Stepwise changes to a minibinder against a YezG family immunity protein

The target is a YezG family immunity protein from Oceanospirillales, or possibly one domain of it: MDKTIDEVYASIGQQIAGAIKDYWSEAWLFVEFFEDAANFKGEYDSDSERKHYEVPDDVFDDFDVLYEITTEGGSNRWNRAKFTLYPDGKFNIDFQWDQALADEIAANS

The starting design is a 77-residue minibinder: MPSEDFDYPKFFLRLPDGEPVIFTLEPDDDSGEVYVFYRDRDGELEIVMDREEVARILKLDILRAFRELLRRIREAR

Structure prediction before any mutation:
């Protein structure tokens, strides 16, 4: 059985939470995703200090699946995402099409 | 503490044949160097780069940054 979108989100959240070894109040995953390339940056707040965590390799596999699900059947492309996670397991994800990023990549290709 | 200018980005690229490659960057604050770990289907390679050089590459867009890192890997082989 293929993963559902809810299972993909849960996998991403579990990997983020598992990667942070401090006490934390809010965590983020910033994603640039363009064609076959991705860049991941992980950040979290701990006692009002912004810190970085090392993004697990398997997060890319989850985002590969997520992209297929979220773009299926339409022209709802995105090249940026922000996944926000709270310690109680609640999360939010924002997708964005950044035209300036797309133009810069095209101009320099 | 200089933390804002330098992250631990993880780059993932799919080659034309569908094979993934991964770059993982690990800075060494004591030496001013960055360990660049490259992994593909055939194995792993590590190179060492200056922090300033890595910072310059990371200011490029995602595809140009990949091309620069791949070039450095090919030179090391």
């Amino acid at each position: 059985m293929d993963k559902t979108i809810d299972e993909v989100y849960a996998s991403i959240g579990q990997q983020i939470a598992g990667a942070i070894k401090d006490y934390w109040s809010e965590a983020w995953l910033f994603v640039e995703f363009f064609e076959d390339a991705a860049n991941f940056k992980g950040e979290y707040d701990s006692d009002s200090e912004r810190k970085h965590y090392e993004v697990p390799d398997d997060v890319f596999d989850d985002f590969d699946v997520l992209y297929e699900i979220t773009t299926e059947g339409g022209s709802n492309r995105w090249n940026r995402a922000k996944f926000t996670l709270y310690p109680d397991g609640k999360f939010n994800i924002d997708f964005q099409w950044d035209q300036a990023l797309a133009d810069e990549i095209a101009a320099n290709s | 503490m200089p933390s804002e200018d330098f992250d631990y980005p993880k780059f993932f690229l799919r080659l034309p044949d569908g094979e993934p490659v991964i770059f993982t960057l690990e800075p060494d604050d004591d030496s001013g160097e960055v360990y660049v770990f490259y992994r593909d289907r055939d194995g792993e390679l590590e190179i060492v780069m200056d922090r300033e050089e890595v910072a310059r590459i990371l200011k490029l867009d995602i595809l140009r940054a990949f091309r620069e890192l791949l070039r450095r890997i090919r030179e090391a082989r």

The site on the target includes strand residues E32, F34, A37 to K41 and R50 to H52, and loop residues D36 and Y53 to V55. Helices contribute D57, F60, D61 and D64, along with L101, E104, I105 and N108. The surface is rich in acidic side chains, with aromatic and aliphatic ones among them.

All structures and outcomes here are computed predictions, not laboratory measurements. At each step a script changes the incumbent, the best binder so far, and the variant is compared with it. The first incumbent is the starting design, which cannot be placed on the target with confidence.

Step 1 makes D7E/R14A/D61K, changing two loop aspartates and an arginine in the binder's first strand, none with assignable contacts. Predicted binding is weaker, and the variant also lacks a reliable pose. Losing an arginine could be costly against an acidic target, but the three changes cannot be separated.

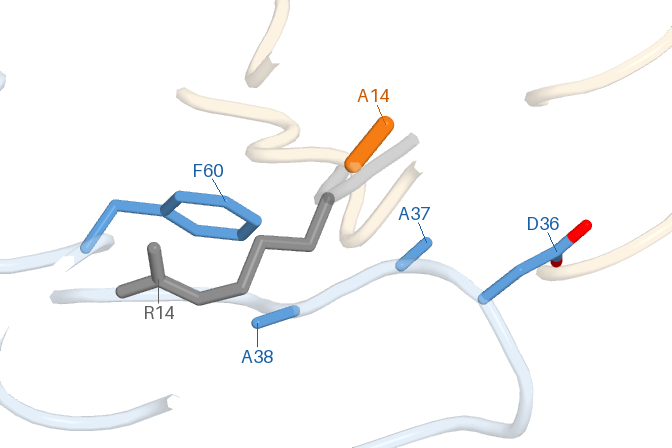
R14A near target D36, A37, A38 and F60, with the old binder laid onto the new pose, the old side chain in gray, the new one in orange and target residues in blue. Only one of the repeated predictions is pictured each time, with dashes for its possible hydrogen bonds; the text goes by what most predictions agree on, which may be fewer bonds.

Step 2 tests K10I in the first strand, where the lysine has no established partner. This change weakens predicted binding. The placement remains uncertain, so no contact explains the result, although the loss of a positive charge is again a plausible cause.

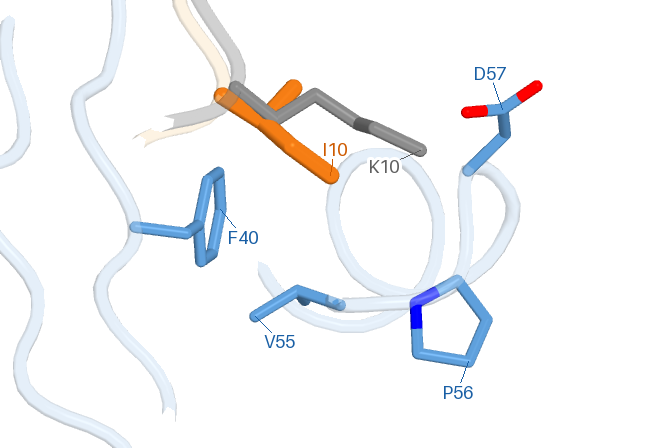
K10I with target F40, V55, P56 and D57.

Step 3 combines K10L/F12Y in the first strand with F66Y in the second helix, all at positions whose contacts are still unknown. The variant is predicted to bind more weakly. It too has no dependable pose. The result agrees with a preference for lysine at position 10, but either new tyrosine hydroxyl could contribute.

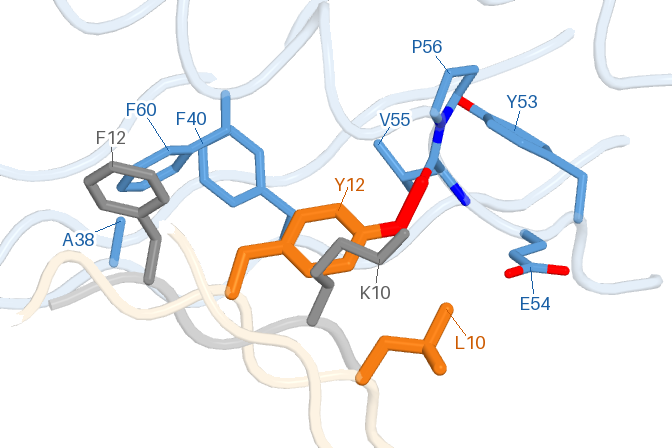
F12Y and K10L with target A38, F40, Y53 to P56 and F60.

Step 4 introduces D7T/Y8L in the loop before the first strand and L13I within that strand. The old residues have no defined contacts. Predicted binding is essentially unchanged, and the starting design stays the incumbent. With the pose unresolved, the changes could be neutral or could offset one another.

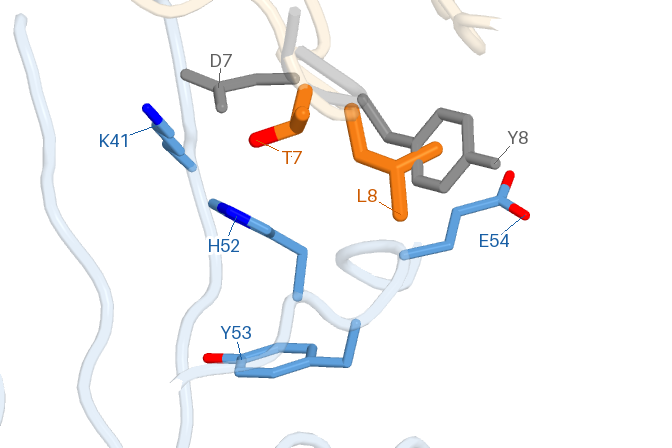
D7T and Y8L with target K41, H52, Y53 and E54.

Step 5 applies D7A alone to the same loop aspartate, whose surroundings on the target remain undefined. Predicted binding is much stronger, and the variant becomes the incumbent. The binder now has a credible pose, with A7 resting against target H52. Removing a carboxylate may ease the approach to an acidic surface. Threonine also removes that charge and brought no gain in step 4, so either the small size of alanine matters or the accompanying changes masked a benefit.

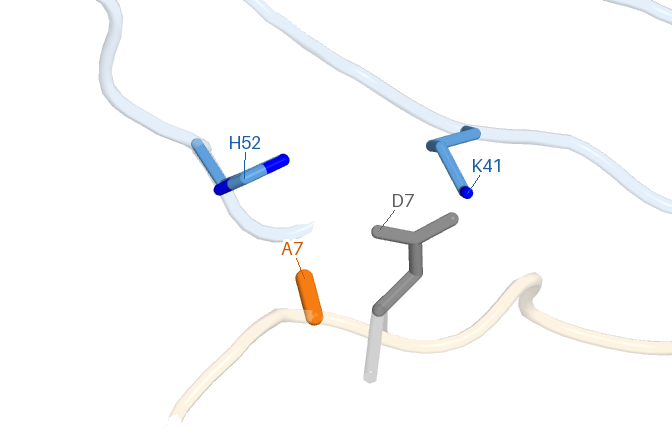
D7A with target K41 and H52.

Step 6 makes D5Q/I73V, in the N-terminal loop and the second helix. Neither old residue touches the target consistently. The pair greatly strengthens predicted binding and is carried forward. The new residues have no persistent contacts either, but binder F6 now packs against target H52, Y53 and E54, and binder E26 is no longer close to the like-charged target E54. A less acidic loop may settle more easily here, though the effect appears indirect and cannot be assigned to either change.

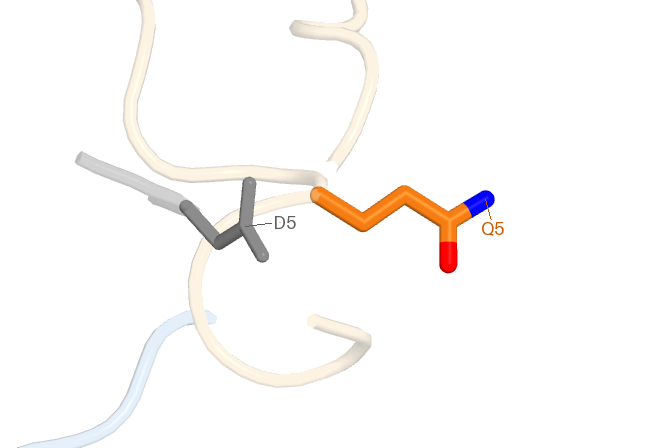
D5Q, with the old binder laid onto the new pose and no target residue near enough to draw.

Step 7 tests I62P in the second helix, where the isoleucine lies against target E32, A37, A38 and N39. Binding is predicted to be far weaker. The proline touches target F34 and L101 instead, binder L63 loses its contact with F34, and binder E26 returns to the vicinity of target E54. Proline has less reach than isoleucine and constrains the backbone, so it probably both vacates the patch on the target strands and shifts the helix.

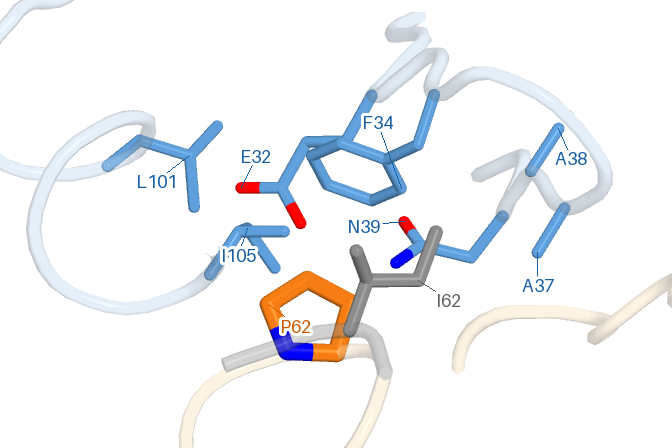
I62P with target E32, F34, A37, A38, N39, L101 and I105.

Step 8 makes K10M. In the incumbent, this lysine forms salt bridges with target E54 and D57 and a hydrogen bond to the backbone of V55, while its own backbone pairs with F40. Predicted binding becomes much weaker, and the variant can no longer be positioned reliably. Methionine is similarly long and flexible but has no ammonium group. The charge and hydrogen bonding of lysine therefore seem to be what matters, consistent with the isoleucine and leucine variants.

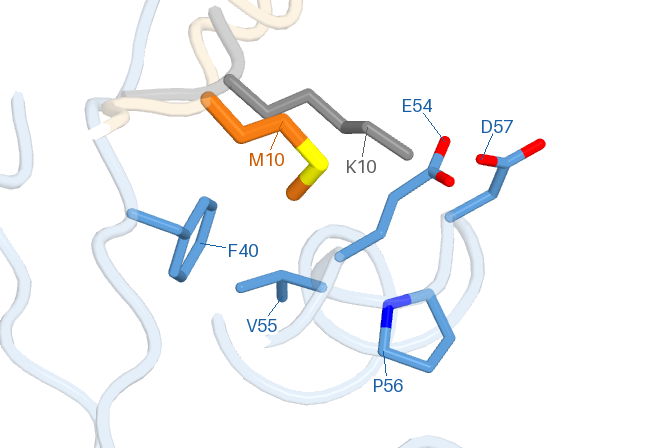
K10M with target F40 and E54 to D57.

Step 9 pairs E26R with I62P. E26, in the second strand, has no lasting target contact, while I62 covers target E32 and A37 to N39. The outcome is far weaker predicted binding. R26 forms a salt bridge with target E54, but P62 again moves to target F34 and L101. Binder L13 also loses target A37, and binder D61 loses target I105. Step 7 suggests that the proline is enough to explain the loss. The salt bridge does not rescue it, and the value of E26R alone is unknown.

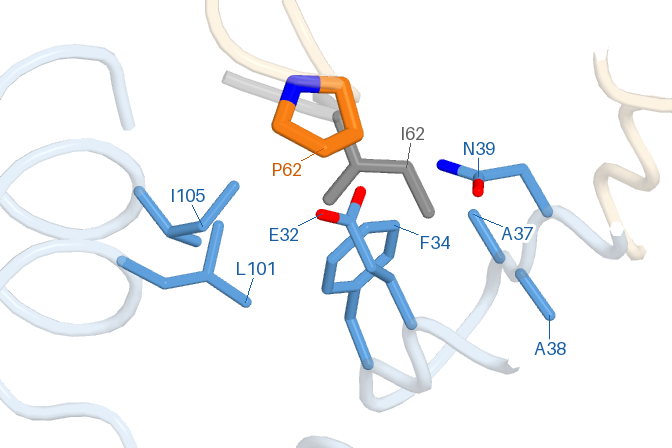
I62P with target E32, F34, A37, A38, N39, L101 and I105.

Step 10 makes A7P/L13F. The loop alanine contacts target H52, and the strand leucine contacts target D36 and A37. Predicted binding is weaker than for the incumbent. P7 has a backbone hydrogen bond to target K41 but lacks the H52 packing, and F13 reaches only the same partners as leucine. The stiffer loop may fit less well, or the larger ring may add bulk without benefit.

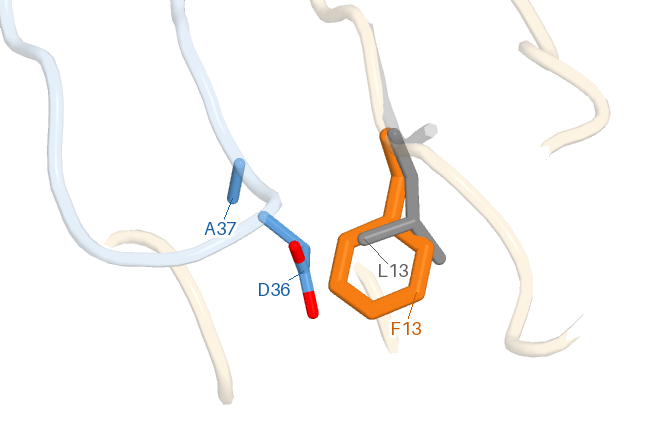
L13F with target D36 and A37.

Step 11 introduces F12A/L63I/R64Q. F12 pairs its backbone with target A38 and packs against F40, D57 and F60. In the second helix, L63 touches target F34, and R64 contacts and hydrogen-bonds to target N108. Stronger binding is predicted, and all three changes enter the incumbent.

A12 retains the backbone pairing and the contact with target F60, I63 packs against target I105, and Q64 stays on target N108, now bonding to its backbone. Binder E26 is again near target E54, so that proximity appears tolerable. A smaller residue at position 12 may let the strands sit together more comfortably, or the helix may fit better; no variant isolates these effects.

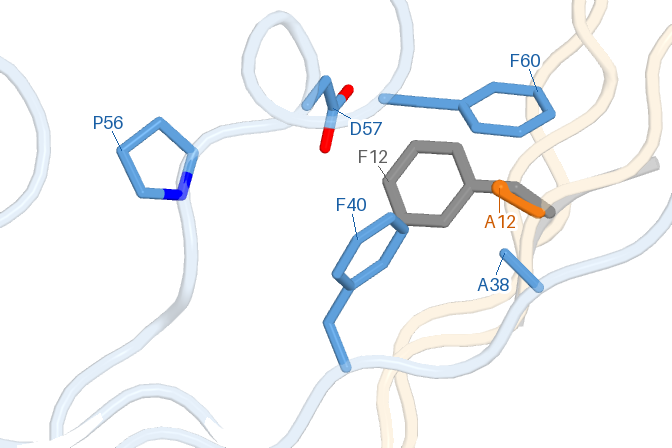
F12A with target A38, F40, P56, D57 and F60.

Step 12 combines Y8G/K10M/D61E. Y8 has no stable target contact, while K10 engages target F40, E54, V55 and D57. Binder D61, just before the second helix, packs against target E104 and I105 and hydrogen-bonds to N108, despite sharing the charge of E104. This variant is predicted to bind much more weakly.

M10 keeps the backbone pairing and touches target F40 and V55, but the salt bridges are gone. G8 only grazes target F40 and K41, and E61 remains beside E104 without the I105 contact or the N108 hydrogen bond. Binder F6 loses target Y53 and E54, and binder P9 loses target N39. New contacts from binder I62 to target F34 and from binder Q64 to target N108 do not compensate. K10M is a likely cause, though the other changes may add to it.

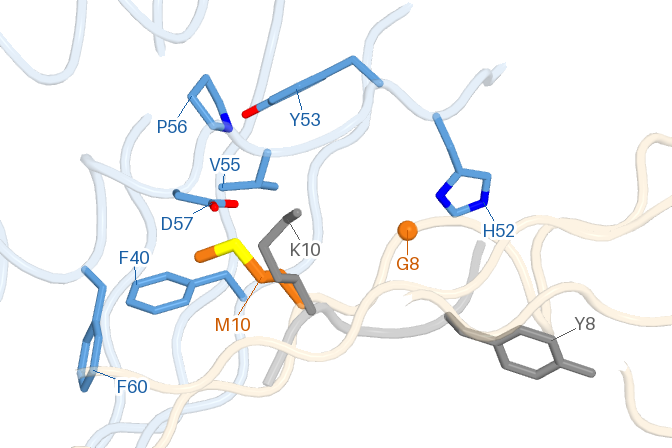
K10M and Y8G with target F40, H52, Y53, V55, P56, D57 and F60.

Step 13 makes K10M/I63R, replacing the lysine that bridges target E54 and D57 and the isoleucine that rests on target I105. Together they weaken predicted binding. M10 packs along target F40 and V55 to D57, and R63 keeps I105 while adding a salt bridge to target E35. Binder Y8 gains target H52, but A7 loses it, and F6 loses target Y53 and E54. Neither nonpolar packing nor a salt bridge elsewhere seems to replace the lysine's interactions.

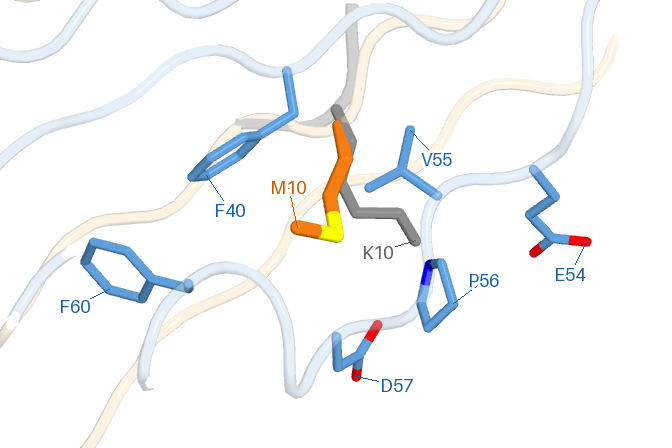
K10M with target F40, E54 to D57 and F60.

Step 14 tests Y8G/Q64R. The tyrosine has no regular partner on the target, and the glutamine packs against target N108 and bonds to its backbone. Predicted binding is much weaker, with no trustworthy pose to examine. Earlier incumbents accommodated R64, which casts suspicion on glycine loosening the loop, but arginine could behave differently beside I63.

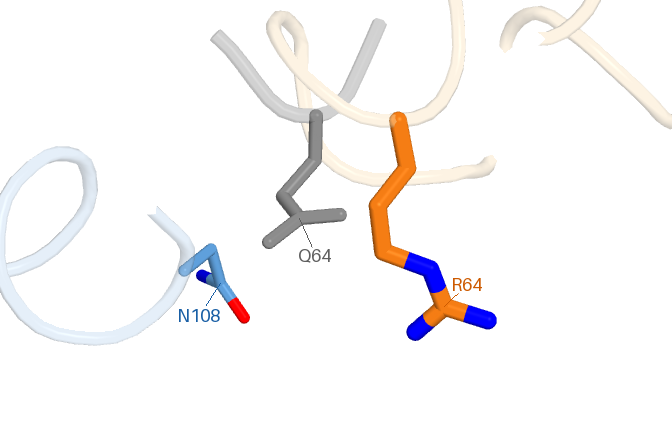
Q64R with target N108.

Step 15 makes L58M/D61E. L58, in the first helix, has no sustained target contact, whereas D61 meets target E104, I105 and N108. The prediction is for far weaker binding, and the placement becomes uncertain. The longer glutamate may disrupt the N108 hydrogen bond, as it appears to in step 12, or methionine may disturb the binder's own packing.

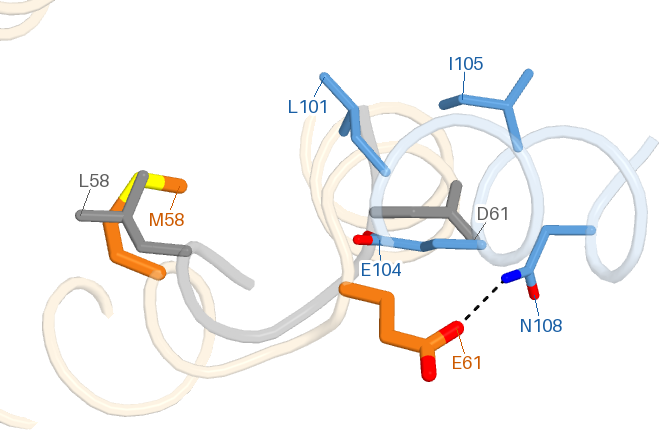
D61E and L58M with target L101, E104, I105 and N108.

Step 16 introduces A12D/I22Y. A12 pairs with target A38 and touches F60, and I22, in the second strand, packs against target D57. Predicted binding turns much weaker, and no dependable pose remains. Aspartate would place a negative charge against F60 and near the target's acidic helix, while tyrosine could crowd D57. Either might be responsible.

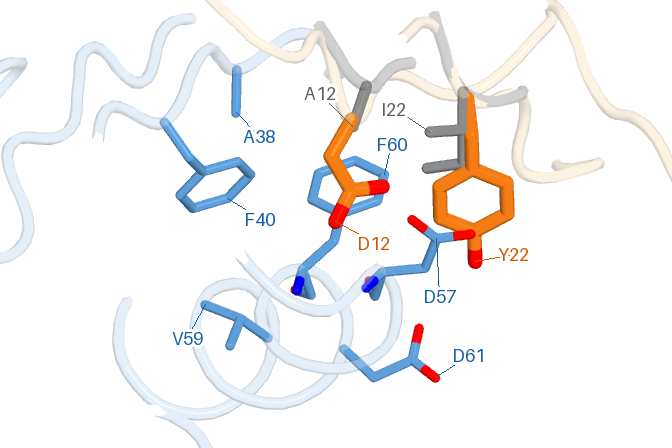
A12D and I22Y with target A38, F40, D57, V59, F60 and D61, with the variant laid onto the earlier design's pose.

Step 17 combines L58M/Q64R/L69F. Neither helical leucine contacts the target consistently, and Q64 holds target N108. Binding is predicted to be far weaker, and the variant cannot be placed with confidence. Changing the leucines may alter how the helices pack, but Q64R is shared with step 14 and L58M with step 15, so the cause stays unresolved.

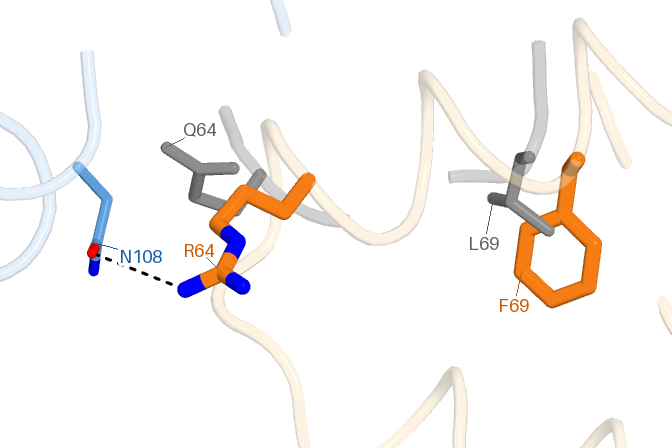
Q64R and L69F with target N108.

The best design overall is the incumbent from step 11, which carries D5Q/D7A/F12A/L63I/R64Q/I73V: MPSEQFAYPKFALRLPDGEPVIFTLEPDDDSGEVYVFYRDRDGELEIVMDREEVARILKLDIIQAFRELLRRVREAR

Its modelled interface is confident, and its predicted binding is much stronger than that of the starting design.

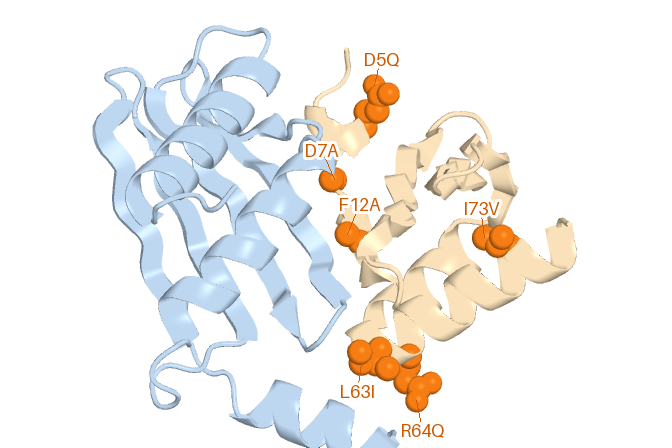
The whole final complex, with the target in pale blue, the binder in pale orange and side chains that differ from the start as orange spheres.

The predictions favor a binder whose strand pairs with the target backbone, here through binder K10, A12 and R14 with target F40, A38 and D36. Positive side chains meet the acidic surface alongside it: K10 bridges target E54 and D57, R14 bridges target D61 and D64, and R39 bridges target D57. Of these, lysine at position 10 has the best support. Alanine suffices at position 12, where it joins binder R14 and P20 against target F60.

On one side of this strand, the predictions favor a loop with reduced negative charge, with small A7 on target H52 and aromatic F6 along H52 to E54. On the other, they favor a branched aliphatic residue at position 62 over target E32 and A37 to N39. The best design also sets I63 against target I105 and polar D61 and Q64 against target N108, although these are never tested singly.

The clearest things to avoid are a nonpolar residue at position 10, proline at 62 and aspartate at 7. Y8G, A12D, I22Y, L58M, D61E, Q64R and L69F appear only in combinations with much weaker predicted binding, so they warrant caution without being individually ruled out.